# Editing a minibinder against a secreted protein

The target is a secreted protein, or possibly one domain of it.

Target sequence: MWWLAVAMLEPVADEAPEDLVRHIVRTTGIPPAVAARVVSDVMGYFVETAEEYVLRRHGELQAQGVPNARIWPRLRDELDVRPVAAPPLSERQLRRIVYG

Starting binder sequence: SGLSEEELRRLAREELRERAEGFIRVMEKAEPESERLRELKEEALRLSRRGLRKVEEGDLEGARKDLEAALRKMVLYTIKSMVDRARRAQ

Backbone model:
């Protein structure tokens, strides 16, 4: 069944697993509501796809005033260290993800 | 109609491989500051490498289970590291 890969891509960001949240609360003592938010955010970091990262990160850099010519090589460098080992993406492919 | 079962399996295999390799890359760079963090790092790496081996062997369901377990260890590592650092800063 192919949904295995889709399950790894499906957003867990909407709802953190309750058993993981409860374990974090038990072992760290942070408040349950905070633990739920942090678990969701950290899981999102590890499961965010290359395309999702490029879209989000380009928007952040553009809002900071970084010109596109400098954004593309920076995105390629950042993707090299993300948890998802994407194939090398060219500037044209990055531009296509952002602008279509 | 959608993609064939064979094509969907091929895509799932590639996705699982990419996940395993990314998890390994991130966790290999982690610098644990406590014995518990070191154990979590080692467990996450063991599970990710086992999952990658299962991808190469064609056991995609087993690989998925291993990578889900690795993800849970990596999340625990990250959060515990953050809490430990916050407490030391106080």
């Amino acid at each position: 069944m192919w949904w295995l890969a889709v399950a790894m891509l499906e957003p867990v960001a909407d709802e953190a697993p309750e058993d993981l949240v409860r374990h974090i609360v038990r072992t760290t003592g942070i408040p349950p509501a905070v633990a739920a938010r942090v678990v969701s955010d950290v899981m999102g970091y590890f499961v965010e796809t290359a395309e999702e990262y490029v879209l989000r990160r380009h928007g952040e850099l553009q809002a900071q005033g970084v010109p596109n010519a400098r954004i593309w090589p920076r995105l390629r460098d950042e993707l090299d260290v993300r948890p998802v080992a994407a194939p090398p993406l060219s500037e044209r492919q990055l531009r296509r993800i952002v602008y279509g | 109609s959608g993609l064939s079962e064979e094509e969907l399996r091929r895509l799932a295999r590639e996705e699982l491989r990419e996940r395993a390799e990314g998890f390994i890359r991130v966790m290999e760079k982690a610098e644990p500051e406590s014995e518990r963090l070191r154990e979590l790092k080692e467990e996450a790496l063991r599970l990710s490498r086992r999952g990658l081996r299962k991808v190469e062997e064609g056991d995609l369901e087993g690989a998925r289970k291993d990578l889900e377990a690795a993800l849970r260890k990596m999340v625990l590592y990250t959060i515990k590291s953050m809490v430990d650092r916050a407490r030391r800063a106080q």

All structures and changes in binding described here come from computer predictions of the interface, and none has been measured.

## Mutant 1: V26L

V26, on the binder's first helix, rests against target P83. With leucine there, predicted binding is weaker, and the starting design remains the current lead. L26 keeps P83 and reaches target F46, as binder V75 now does too, so the contacts don't explain the loss.

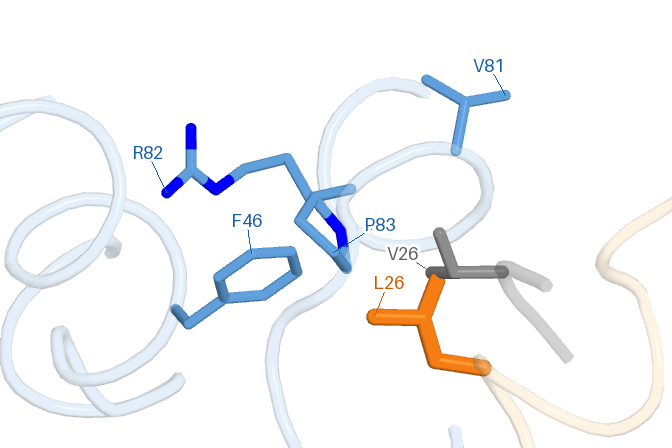
V26L with target F46 and P83, showing the old side chain in gray, the new one in orange and target residues in blue. In every panel, a dashed line is a polar contact in that particular model; only those that persist from model to model count as bonds in the text.

## Mutant 2: R64Q and L71A

On the binder's third helix, R64 only grazes target W3 and M8, while L71 lies against target F46 and V47. The mutant scores far below the current lead and cannot be placed reliably on the target. Shrinking L71 probably hollows out a hydrophobic contact, though the two edits can't be separated.

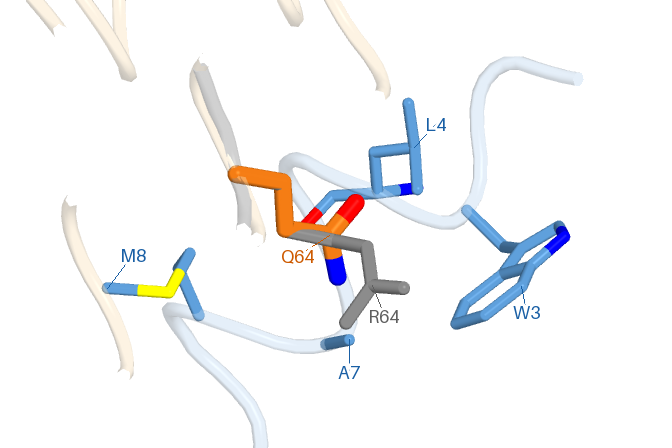
R64Q, laid onto the earlier design's pose, near target W3 and M8.

## Mutant 3: R64L and T78Y

Binder R64, at the fringe of target W3 and M8, changes along with T78, which sits on target V42. Computed binding goes down sharply. No convincing complex forms, perhaps because tyrosine is too bulky beside V42, although R64L may contribute.

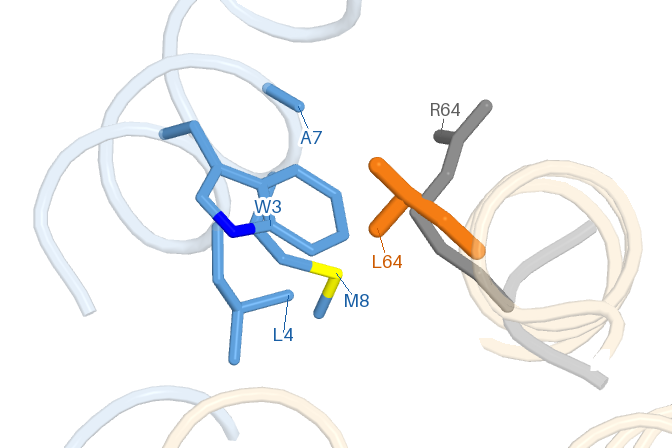
R64L beside target W3, L4, A7 and M8.

## Mutant 4: R25K and I79M

In the binder, R25 on the first helix hydrogen-bonds to the backbone of target D80, and I79 on the third nestles among target I24, V38 and V39. Predicted affinity is lower, so the pair is dropped.

K25 bonds to the target backbone at D80, R82 and V84, but M79 loses V39, the binder shifts, and its V75 leaves target V42. The poorer packing may outweigh the added hydrogen bonds.

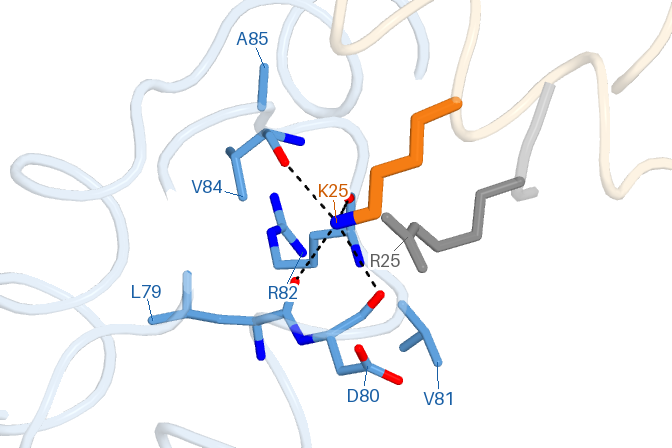
R25K with target D80, R82 and V84.

## Mutant 5: V26Y

An aromatic ring replaces binder V26, whose partner is target P83. This mutant is predicted to bind better and becomes the current lead.

Y26 keeps P83 and adds target Y45 and F46. Elsewhere, binder E15, R19 and R64 pick up target V6, L9 and M8, respectively. A broad ring plausibly fits this patch of aromatics and proline better than valine or leucine, neither of which reaches Y45.

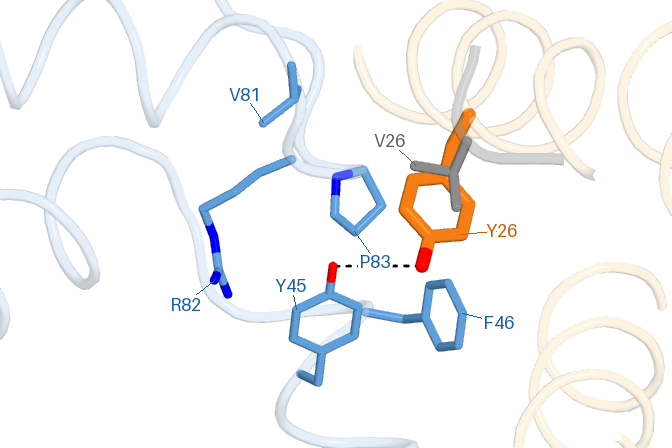
V26Y among target Y45, F46 and P83.

## Mutant 6: R19W

R19, on the binder's first helix, lies along target L9 and V47 and hydrogen-bonds to the V47 backbone. Tryptophan makes predicted binding much weaker, leaving no dependable placement. A rigid indole probably cannot mimic arginine's slender stem and polar tip.

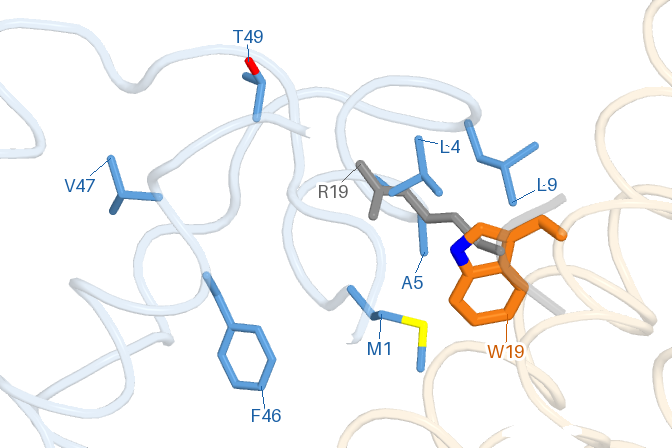
R19W with target L9, F46 and V47.

## Mutant 7: L67Y

L67, on the binder's third helix, just brushes target L9. Predicted affinity is far lower with tyrosine, and the binder's position becomes uncertain. So light a contact doesn't explain this, though the ring might crowd the interface or the binder's own helices.

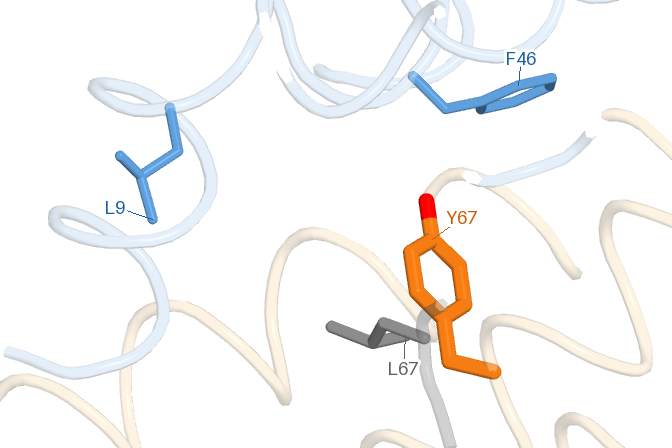
L67Y near target L9 and F46.

## Mutant 8: G22W

At G22, the binder's first helix passes close to target P83 and A85 with minimal contact. The tryptophan mutant is predicted to bind much worse and has no well-defined docking. Glycine's lack of a side chain is likely what lets the helix approach this loop.

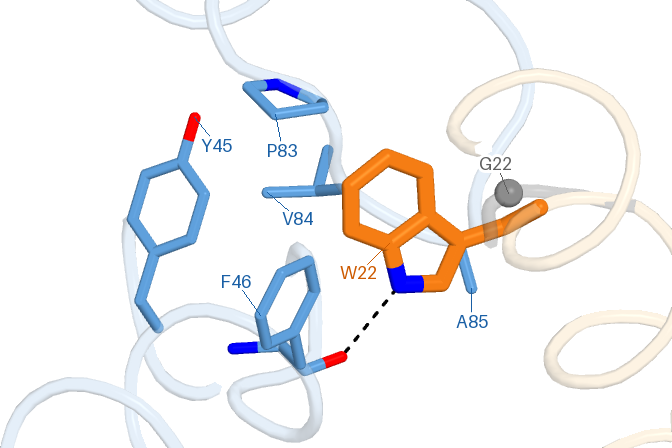
G22W beside target P83, V84 and A85.

## Mutant 9: V75L

V75, on the binder's third helix, is surrounded by target L20, V42, M43 and F46. With leucine, computed binding goes down steeply, and no reliable complex emerges. Both residues are hydrophobic, which suggests a site with little tolerance for extra length or different branching.

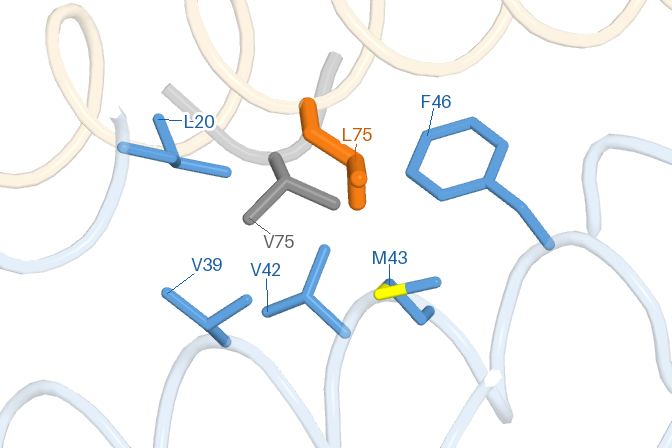
V75L among target L20, V42, M43 and F46.

## Mutant 10: Y26M

Binder Y26 spans target Y45, F46 and P83. The methionine mutant scores far below the current lead, without a trustworthy placement. Taken with the leucine result, this suggests that the patch rewards tyrosine's flat ring, and that a longer greasy chain is no substitute.

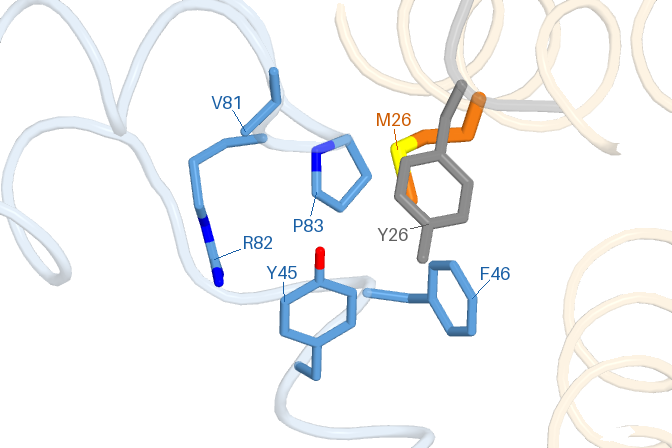
Y26M with target Y45, F46 and P83.

## Mutant 11: R72F

R72, on the binder's third helix, touches target P17 and forms a salt bridge with target D19. Predicted binding is about the same with phenylalanine, so the current lead stands. F72 keeps P17 and adds target M43, and that packing may offset the lost charge pair.

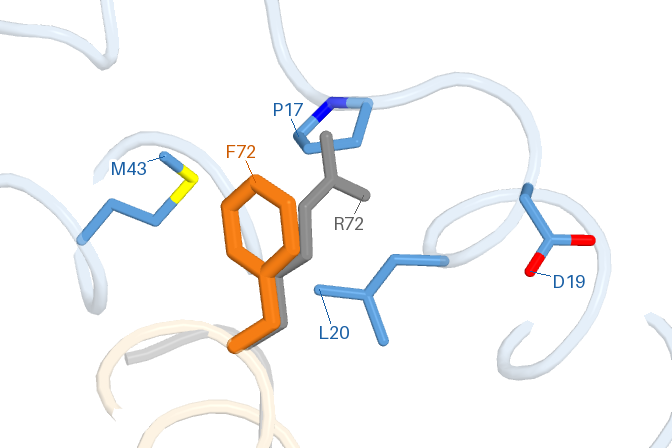
R72F near target P17, D19 and M43.

## Mutant 12: L60Y

L60, early in the binder's third helix, leans on target W2. Tyrosine leaves predicted affinity essentially unchanged and is not kept. Y60 has no lasting target contact, while binder R19 gains a hydrogen bond to the target F46 backbone. Either the W2 contact matters little or the changes cancel.

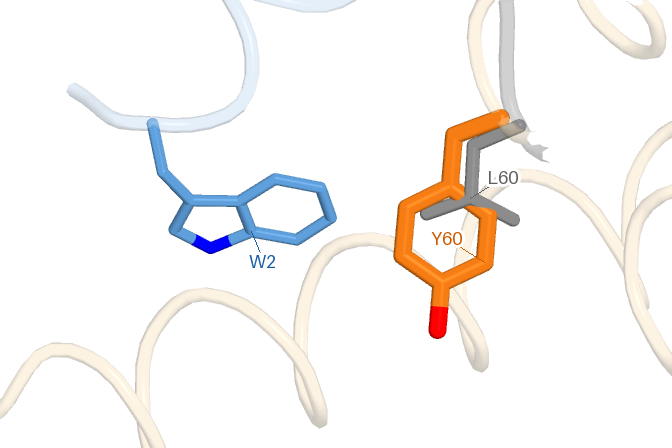
L60Y beside target W2.

## Mutant 13: L8F

L8, on the binder's first helix, meets target W3. The mutant scores roughly level with the current lead, so leucine stays. F8 spreads over target M1, W3 and L4, suggesting that extra contact with the target's N-terminal tip is worth little.

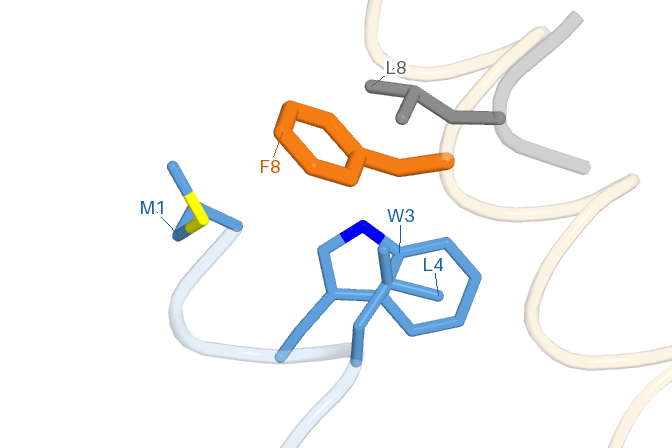
L8F with target M1, W3 and L4.

## Mutant 14: K80H

K80, on the binder's third helix, has no consistent partner on the target. With histidine, predicted binding is stronger, and the edit joins V26Y in the current lead.

H80 hydrogen-bonds to target T27 and rests against T27 and T28. Binder R19 also gains a bond to the target F46 backbone, while binder E15 loses target V6. The compact polar ring seems well suited to threonines, which offer both hydroxyl and methyl groups.

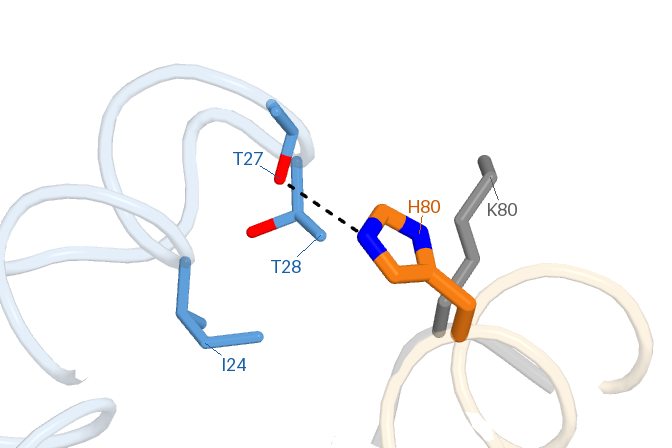
K80H with target I24, T27 and T28.

## Mutant 15: H80S

Serine replaces binder H80, which engages target T27 and T28. Computed binding goes down, so histidine stays. S80 holds no steady contact, and binder L76 loses target L20, although binder V75 gains target V39. Serine is probably too short to reach the threonines, where lysine may be too mobile to settle.

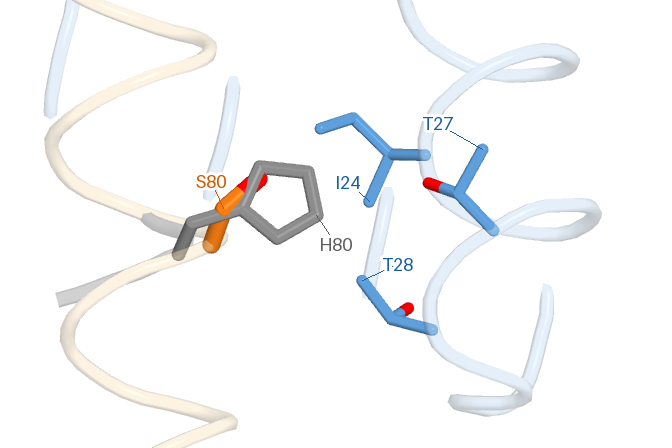
H80S near target T27 and T28.

## Mutant 16: R25K and L76I

In the current lead, R25 only skims target V84, A85 and A86, while L76 on the third helix contacts target L20, H23 and I24. Predicted affinity is higher, and both edits are carried forward.

K25 hydrogen-bonds to the backbone of target L79, D80, R82 and V84, and I76 keeps L20 and H23 but loses I24. Lysine's ammonium group plausibly suits the carbonyls where the target helix turns into a loop, though this mutant can't apportion the credit. It also hints that I79M is the liability in mutant 4.

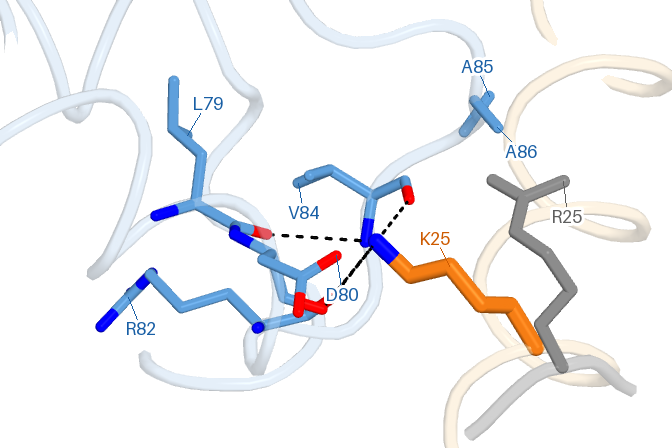
R25K with target L79, D80, R82 and V84.

## Mutant 17: K25L

Binder K25 donates hydrogen bonds to the target backbone at L79, D80, R82 and V84. The leucine mutant is predicted to bind worse and is set aside. L25 finds no stable partner, and binder E18 loses target A85. This single edit supports the idea that lysine's polar tip matters.

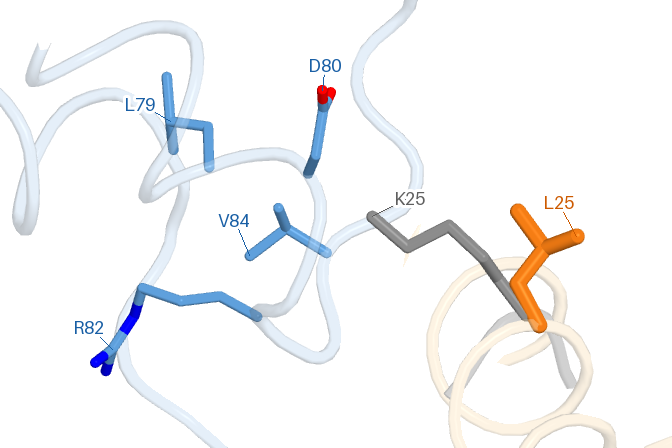
K25L beside target L79, D80, R82 and V84.

## Mutant 18: I79K

Binder I79 sits among target I24, V38 and V39. With lysine, predicted binding is far weaker, and the current lead is retained. The mutant has no credible docked position, probably because burying a charge among nonpolar side chains is costly.

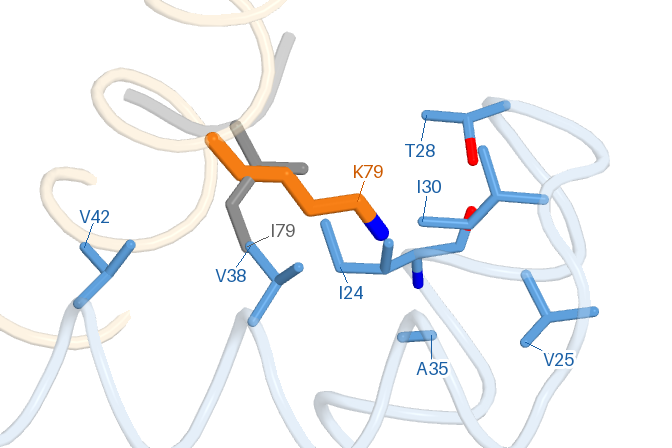
I79K, laid onto the earlier design's pose, near target I24, V38 and V42.

## What this target wants from a binder

The best design is mutant 16, which carries R25K, V26Y, L76I and K80H and is predicted to bind far better than the start.

Final binder sequence: SGLSEEELRRLAREELRERAEGFIKYMEKAEPESERLRELKEEALRLSRRGLRKVEEGDLEGARKDLEAALRKMVIYTIHSMVDRARRAQ

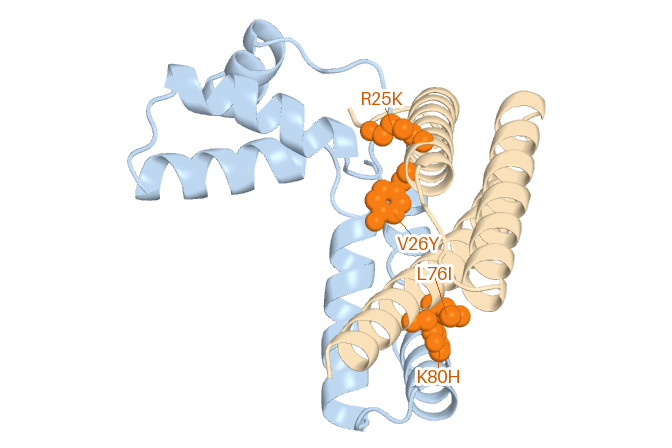
The final complex, with the target pale blue, the binder pale orange and side chains that differ from the start as orange spheres.

The predictions favor a closely fitted, largely hydrophobic face on the binder's third helix. L71 and M74 meet target F46, V75 meets target L20, V42 and M43, I76 meets target L20 and H23, and I79 meets target I24, V38 and V39. Just beyond, they favor histidine at binder position 80, which can both pack and hydrogen-bond at target T27.

On the binder's first helix, they favor tyrosine at 26 against target Y45, F46 and P83, along with flexible donors to the target backbone: arginine at 19 and lysine at 25.

They disfavor added bulk at binder positions 19, 22, 67 and 75, leucine or methionine at 26, leucine at 25, serine at 80 and lysine at 79. Shrinking L71 or enlarging T78 also looks risky, though each is tried only alongside an R64 edit. Aromatic swaps at binder positions 8, 60 and 72 are tolerated but bring no predicted gain.